# Mutating a nanobody against a Bacillus endospore appendage protein

A tyrosine on one of the target's strands lies cradled between the nanobody's CDR1 and CDR3 loops. The target is an endospore appendages core domain-containing protein from an unclassified Bacillus.

Target sequence: MREEKHKKSDCDCEKKPIKKPLSPPKPKPTSPTTSPVRDCCPPCDEIEIICTKLCGNLFLDQDVHYLEIWKKELNVKTIVTVSVFNSATSTTFLRVTVYRFGQSSIVFKVPRGNTLSATVEGVTTISVAREEDGVTEGTFCLEICFPFSDKTFFFN

Starting nanobody: QVQLVESGGGLVQAGGSLRLSCAASGSLSGIVEMGWYRQAPGKQRELVAVIMKYGITDYADSVEGRSTISSDNAKNTVYLQLSSLKPEDTAVYYCNALKLGRRNGREARGYWGQGTQVTVSS

A model of the two together, with the target as the first chain:
């Protein structure tokens, strides 16, 4: 179903499921002889954006040159903010590759002692590789955002 | 097991060009990156170029603008074209492949060829 077009009035579609109101709407007298249409749009399908954060450690040595630090297993598009810190004790750059569905990948190199970040749409896989021989260590943090709908019903 | 065989090295005059080839054989499933490194005498082995999944490439600053990495997947071969060669490019050039492990499909191990000598004379 196509997403409803949103008007720029004070009465716009809600994006949450219909819930019991926290308080009754304040009754307002409508103009007695004009159309008493409220400013609200018809109800729309509710979509929430859920964001979650996770962090981990990185250690790449002679045996492990490359890690896939995140892989999408969801069937929805995701937006990911990836932050990678490369420790000053590392011997070389960390190369971060952010793979996307239907688009070219994003590649950036994190120098020793520094953190670099990117926010990327449509992410499918994030990998980290050391650029040269040696040992690299550091940390990563991800914020993963995706749409969520609670329209799953018990009997479907 | 992955085997990598480099070819195309040799002696070349400064300003010239070379095309290096790396033929891969063995168990090739799970390779996520291939690349070229080089090592001059007394120096640490350094990256020259890498080709990643979906044909994405990256280059060391020292060769950017005068090198091209490419692949022929039907021949399981990766190429490095070097042009405008300088004496500083003299080194042994190694092919590298990163292959995901069978037990842990999130880590990759590096495989190396024996290397091919490139010598650039002035």
């Amino acid at each position: 179903m196509r997403e409803e077009k949103h008007k720029k009035s004070d009465c716009d579609c809600e994006k949450k499921p219909i819930k019991k109101p926290l308080s009754p709407p304040k009754p307002k007298p409508t103009s007695p002889t004009t159309s008493p249409v409220r400013d609200c749009c018809p109800p729309c399908d509710e979509i929430e954006i859920i964001c979650t954060k996770l962090c981990g450690n990185l250690f790449l040595d002679q045996d492990v040159h490359y890690l896939e630090i995140w892989k999408k297993e969801l069937n929805v598009k995701t937006i990911v903010t990836v932050s990678v810190f490369n420790s000053a004790t590392s011997t070389t750059f960390l190369r971060v590759t952010v793979y996307r569905f239907g688009q070219s990948s994003i590649v950036f190199k994190v120098p020793r002692g520094n953190t670099l970040s990117a926010t990327v749409e449509g992410v499918t896989t994030i990998s980290v590789a050391r650029e040269e021989d040696g040992v690299t260590e550091g940390t990563f943090c991800l914020e993963i955002c995706f749409p969520f709908s609670d329209k799953t019903f018990f009997f479907n | 097991q992955v085997q990598l065989v480099e070819s195309g090295g040799g002696l070349v005059q400064a300003g010239g060009s070379l095309r290096l080839s790396c033929a891969a054989s063995g168990s090739l499933s799970g390779i996520v990156e291939m690349g070229w490194y080089r090592q001059a005498p007394g120096k640490q082995r350094e990256l020259v170029a890498v080709i990643m999944k979906y044909g994405i490439t990256d280059y060391a600053d020292s060769v950017e603008g005068r090198s091209t990495i490419s692949s022929d997947n039907a021949k399981n071969t990766v190429y490095l074209q070097l042009s405008s060669l300088k004496p500083e490019d003299t080194a042994v050039y190694y092919c590298n492949a990163l292959k995901l492990g069978r037990r842990n499909g999130r880590e990759a191990r590096g495989y190396w060829g024996q290397g091919t000598q490139v010598t650039v004379s002035s």

That tyrosine is Tyr66, with both chains numbered sequentially rather than by an antibody scheme. All structures and outcomes here are computed, and none has been measured. Each mutant is built on and compared with the incumbent, the best design so far.

## p.Ile56Leu and p.Ala108Val

The nanobody's Ile56, in CDR2, touches target Ser105. In CDR3, Ala108 rests against target Tyr66 and forms backbone hydrogen bonds with it and His65. Predicted affinity falls sharply. The mutant has no reliable pose, perhaps because branched valine crowds the paired backbones.

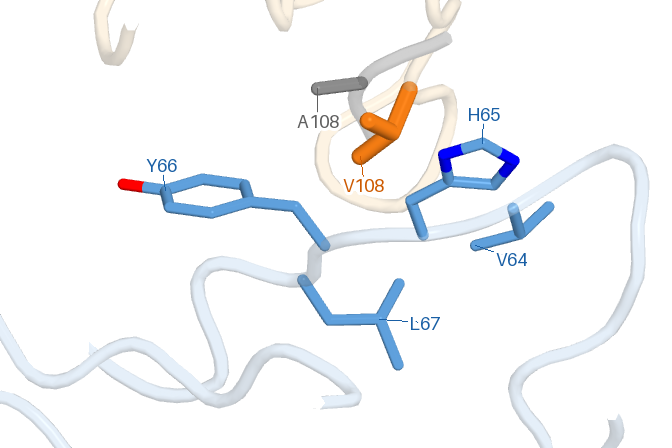
p.Ala108Val overlaid on the incumbent's pose near target His65 and Tyr66, with the old side chain gray, the new one orange and target residues blue. Each close-up shows one of several predicted models, with close polar atoms joined by dashes; the discussion ignores those that don't recur across predictions.

## p.Met52Val and p.Ile56Leu

In CDR2, Met52 lies against target Thr97 and Val107, and Ile56 against Ser105. This mutant is expected to be a much weaker binder. Its placement is uncertain. Valine may lack methionine's reach, though Leu56 is again a suspect.

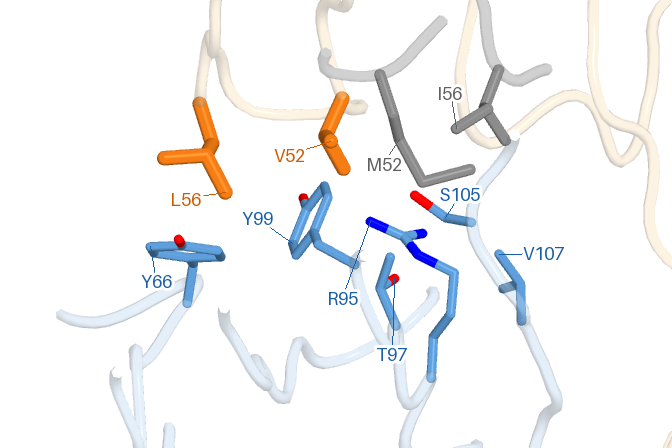
p.Met52Val and p.Ile56Leu beside target Thr97, Ser105 and Val107.

## p.Glu107Met and p.Gly110Leu

CDR3's Glu107 contacts target Val64 and Leu67, while Gly110 grazes His65. The modelled interface deteriorates badly, leaving no dependable pose. Methionine ought to suit those nonpolar neighbours, so losing glycine's flexibility may be the problem.

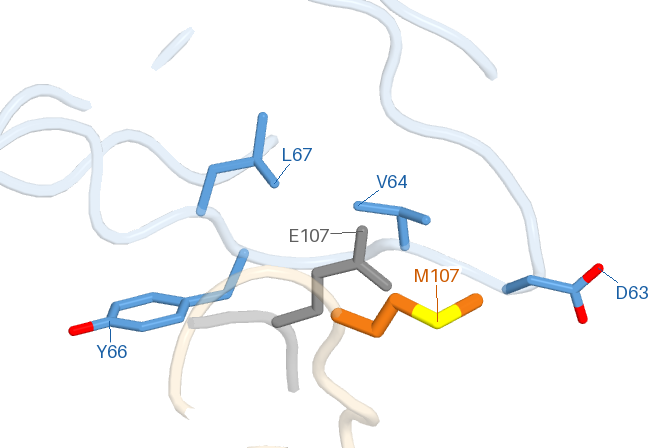
p.Glu107Met beside target Val64 and Leu67.

## p.Glu33Ser and p.Val50Ala

Glu33 of CDR1 touches target Tyr66 and forms a salt bridge with Arg95, which CDR2's Val50 only brushes. A steep fall in predicted affinity follows. No convincing complex emerges, plausibly because short, neutral serine cannot replace the salt bridge.

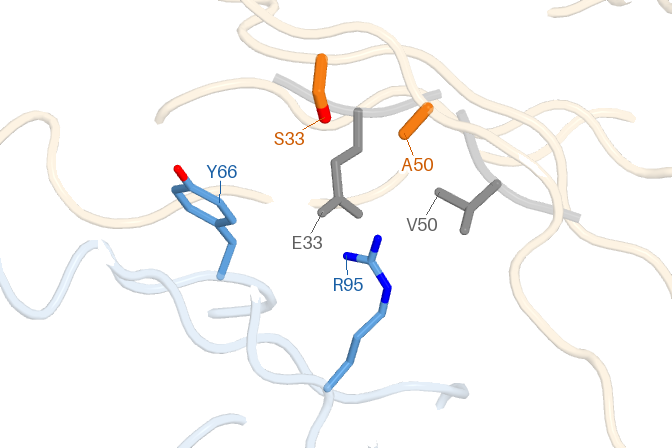
p.Glu33Ser and p.Val50Ala near target Tyr66 and Arg95.

## p.Lys53Arg and p.Ile56Val

Lys53 and Ile56, both in CDR2, lean on target Tyr99 and Ser105 respectively. Predicted affinity rises, and this mutant becomes the incumbent.

Both contacts survive, and Arg53 adds a salt bridge to target Glu68. Arginine's longer reach and broad charged tip probably let it serve the ring and the acid together, although valine's share of the gain is unknown.

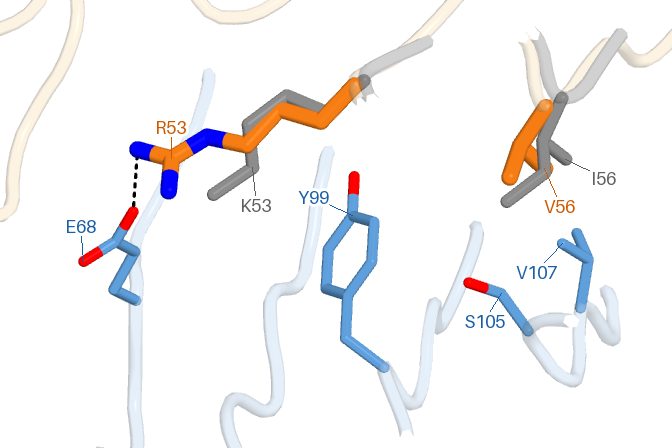
p.Lys53Arg and p.Ile56Val with target Glu68, Tyr99 and Ser105.

## p.Leu100Tyr and p.Gly110Val

In CDR3, Leu100 sits against target Tyr66, and Gly110 skims His65. The mutant is expected to bind far more weakly. It cannot be placed reliably: a second ring might crowd Tyr66, or valine might strain the loop.

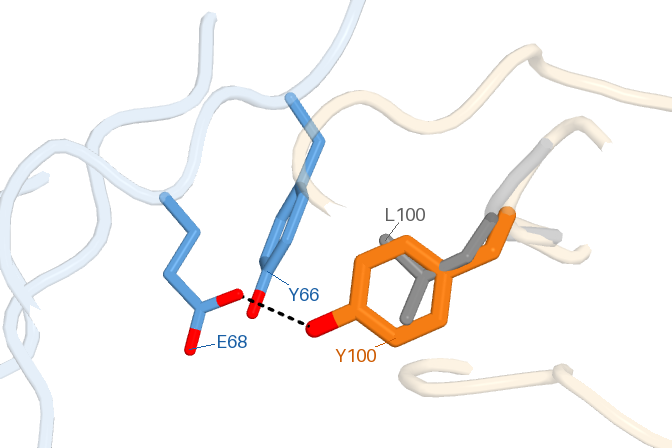
p.Leu100Tyr near target Tyr66 and Glu68.

## p.Leu100Arg and p.Ala108Gly

Leu100 and Ala108 both offer nonpolar surface to target Tyr66. Predicted affinity drops steeply, and the pose is unresolved. Introducing a charge and removing a methyl group may spoil the surface that holds the ring.

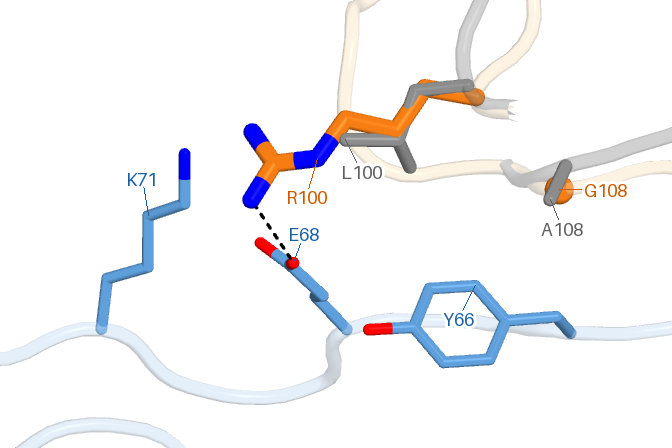
p.Leu100Arg and p.Ala108Gly near target Tyr66, Glu68 and Lys71.

## p.Glu107Tyr and p.Ala108Met

Glu107 and Ala108 run alongside the target from Val64 to Leu67. Here the modelled interface deteriorates severely. No trustworthy pose results, possibly because the larger side chains hold the backbones apart.

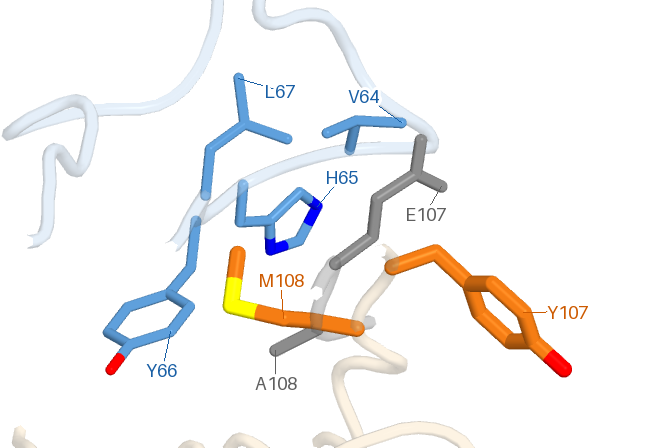
p.Glu107Tyr and p.Ala108Met overlaid on the incumbent's pose along target Val64 to Leu67.

## p.Arg106Lys and p.Glu107Tyr

CDR3's Arg106 pairs its backbone with target Glu68 and touches both Glu68 and Lys71, while Glu107 meets Val64 and Leu67. The mutant is expected to be a weaker binder, so the incumbent stays.

Lys106 keeps the backbone bond and gains a salt bridge to Glu68, but leaves Lys71. Tyr107 retains the old neighbours. Elsewhere, framework Arg45 and Glu46 lose their packing against target Asp133 and Glu132. These losses may outweigh the new charge pair.

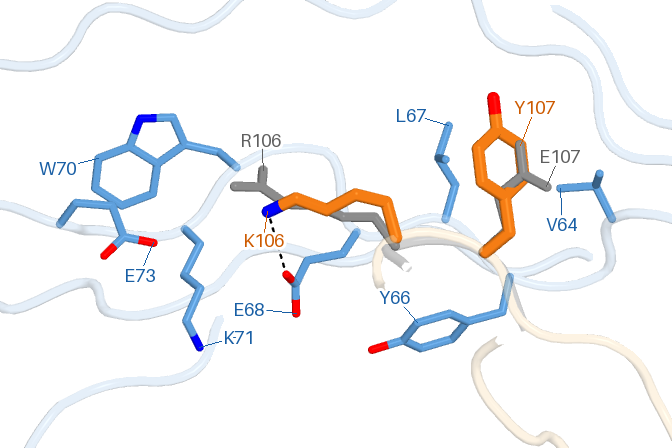
p.Arg106Lys and p.Glu107Tyr with target Val64, Leu67, Glu68 and Lys71.

## p.Leu100Tyr and p.Arg106Asp

Leu100 borders target Tyr66, and Arg106 lies against target Glu68 and Lys71. Predicted affinity falls a long way, with no settled pose. Aspartate could repel Glu68, but Tyr100 also appears in an earlier setback.

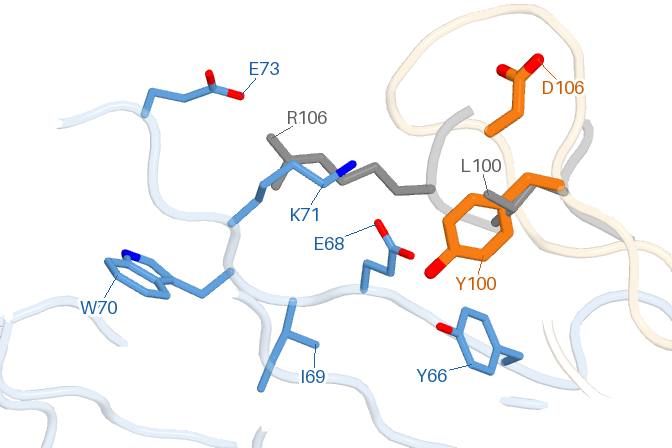
p.Leu100Tyr and p.Arg106Asp overlaid on the incumbent's pose near target Tyr66, Glu68 and Lys71.

## p.Met52Leu and p.Arg53Lys

Met52 now touches target Thr97, while Arg53 engages Glu68 and Tyr99. A much weaker binder is expected, and its orientation is unclear. Since the starting design docks with Lys53, suspicion falls on branched leucine fitting less well than flexible methionine.

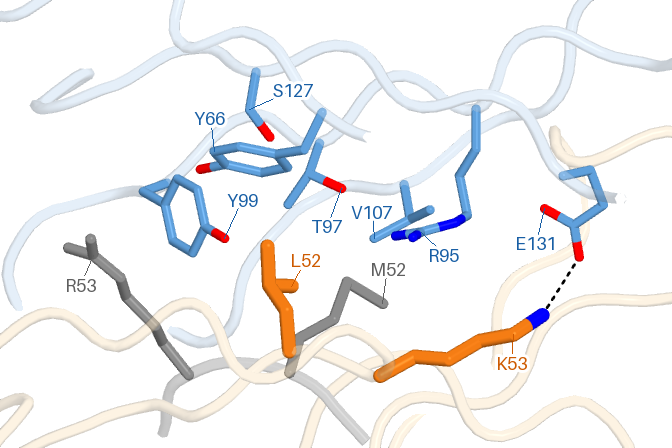
p.Met52Leu and p.Arg53Lys near target Thr97, Tyr99 and Val107.

## p.Val50Glu and p.Ala108Thr

Val50 lightly contacts target Arg95, and Ala108 pairs with the His65 and Tyr66 backbone. The modelled interface worsens greatly. No credible pose shows whether glutamate reaches Arg95, and threonine may bring the same awkward branching as valine at position 108.

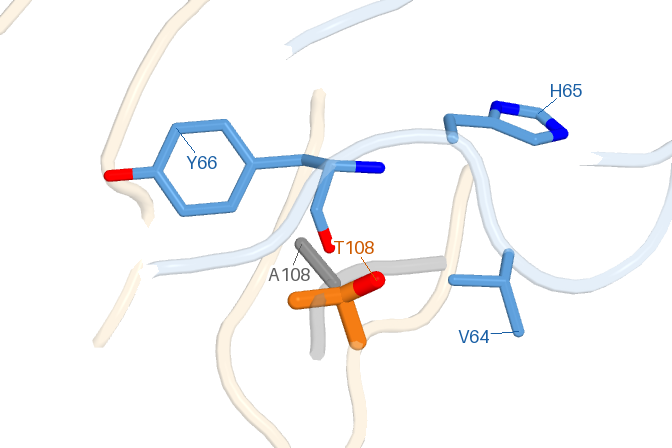
p.Ala108Thr overlaid on the incumbent's pose beside target Val64, His65 and Tyr66.

## p.Glu33Gln and p.Ala108Leu

Glu33 pairs with target Arg95 and, like Ala108, touches target Tyr66. Predicted affinity plunges, and the complex is poorly defined. Glutamine's missing charge, leucine's bulk or both could be responsible.

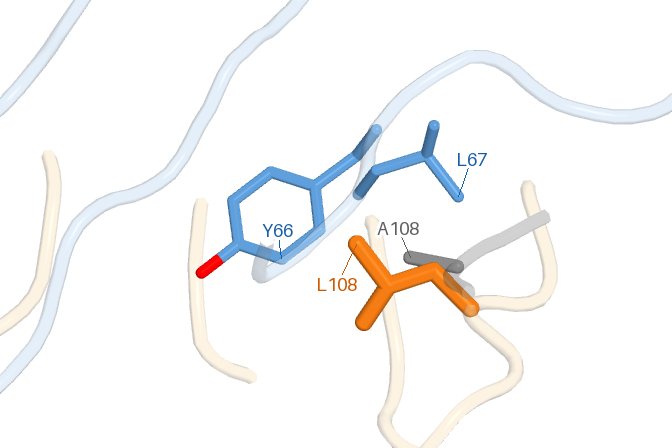
p.Ala108Leu overlaid on the incumbent's pose beside target Tyr66 and Leu67.

## p.Val32Met and p.Arg106Pro

CDR1's Val32 flanks target Tyr66, while Arg106 bonds to the backbone of target Glu68. This mutant is expected to be a far weaker binder and has no reliable placement. Proline lacks an amide hydrogen and may disrupt backbone pairing, while methionine may crowd the tyrosine.

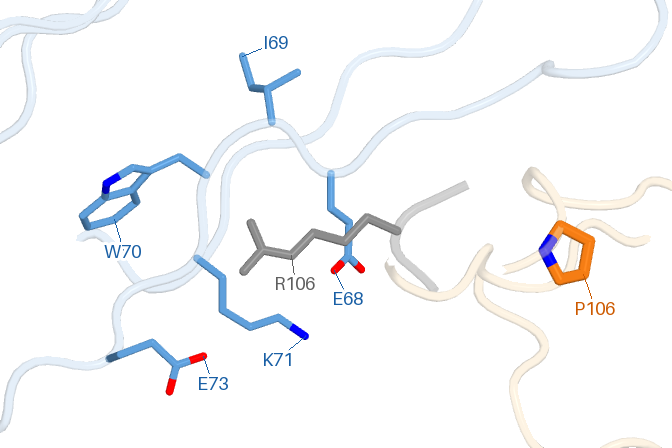
p.Arg106Pro overlaid on the incumbent's pose near target Glu68, Trp70 and Lys71.

## p.Asp58Ser and p.Gly105Pro

CDR2's Asp58 forms a salt bridge with target Lys109 but also sits near the like-charged Glu131. Gly105, in CDR3, has no lasting target contact. The modelled interface improves greatly, and both mutations pass into the new incumbent.

Ser58 only brushes target Arg95, Val107 and Lys109, and Pro105 makes no steady contact. In the framework, Leu47 gains a backbone hydrogen bond to target Glu132, while Glu46 no longer presses against that acid. Relief of repulsion may be worth more than the lost salt bridge, and proline may stiffen CDR3, but their effects cannot be separated.

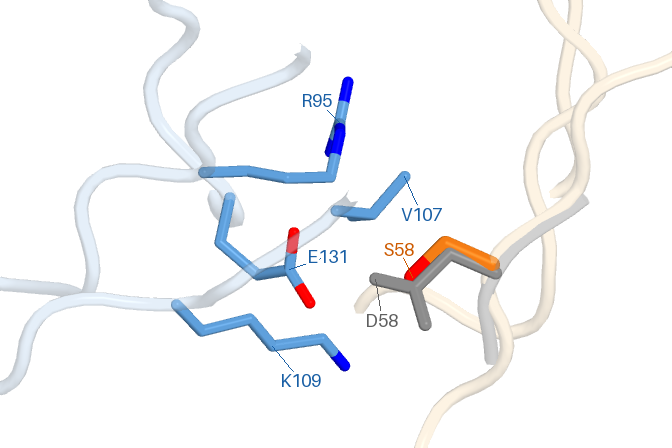
p.Asp58Ser among target Arg95, Val107, Lys109 and Glu131.

## p.Gly55Asp and p.Leu98Val

Gly55 of CDR2 makes no steady contact, whereas CDR3's Leu98 rests on target His65 and Tyr66. Predicted affinity falls sharply.

Asp55 finds no partner, and the shorter Val98 keeps Tyr66 but loses His65. Framework Glu46 returns to target Glu132 and the Leu47 hydrogen bond disappears, suggesting that the whole nanobody shifts.

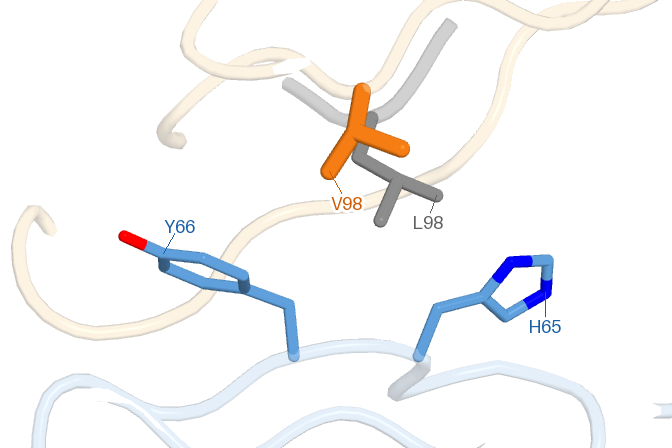
p.Leu98Val beside target His65 and Tyr66.

## p.Leu98Val and p.Arg102Pro

Leu98 spans target His65 and Tyr66, while Arg102, also in CDR3, has no regular partner. The modelled interface deteriorates greatly.

Pro102 makes no steady contact, Val98 again loses His65, and the same framework changes recur. Ala108 also loses its backbone bond to His65. The repeated pattern implicates valine's short reach, though it is never tested alone.

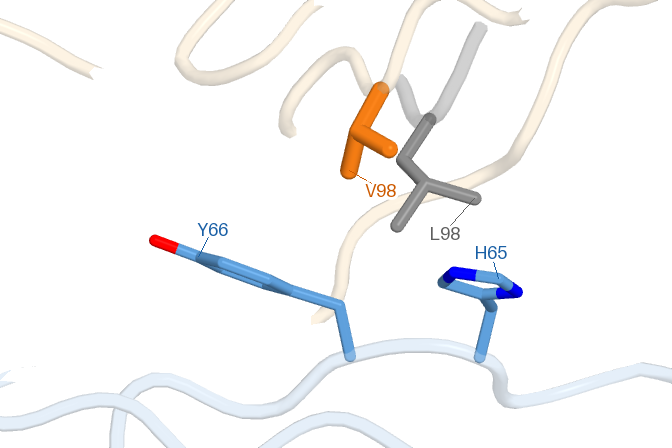
p.Leu98Val with target His65 and Tyr66.

## The resulting design and what the target wants

The best design carries p.Lys53Arg, p.Ile56Val, p.Asp58Ser and p.Gly105Pro. It is expected to be a much stronger binder than the starting nanobody, and its interface is modelled with moderate confidence.

Final nanobody: QVQLVESGGGLVQAGGSLRLSCAASGSLSGIVEMGWYRQAPGKQRELVAVIMRYGVTSYADSVEGRSTISSDNAKNTVYLQLSSLKPEDTAVYYCNALKLGRRNPREARGYWGQGTQVTVSS

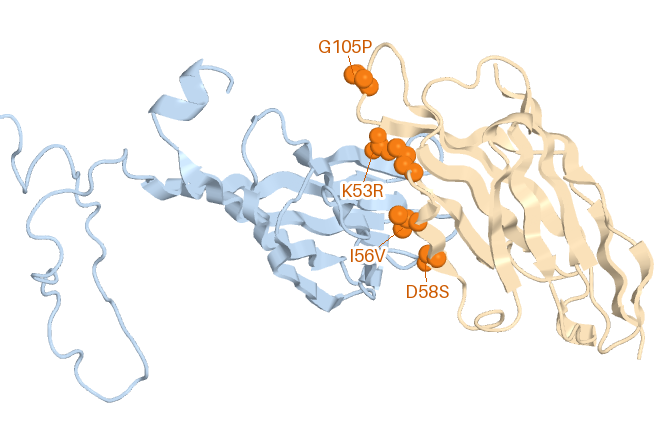
The final complex, with the target pale blue, the nanobody pale orange and side chains that differ from the start as orange spheres.

Because mutations come in pairs, preferences at single positions remain inferences. The predictions favor a nonpolar cradle of nanobody Val32, Leu98, Leu100 and Ala108 around target Tyr66, with Arg106 and Ala108 pairing their backbones with the target strand. They also favor matched charges, with nanobody Glu33 facing target Arg95 and nanobody Arg53 facing target Glu68.

Elsewhere in the binder, they favor flexible methionine at 52, compact valine at 56, and neutral serine at 58 together with proline at 105. They argue against replacing Ala108 or Gly110, shortening Leu98, putting proline or aspartate at 106, and bringing acidic side chains close to the target's Glu131 and Glu132.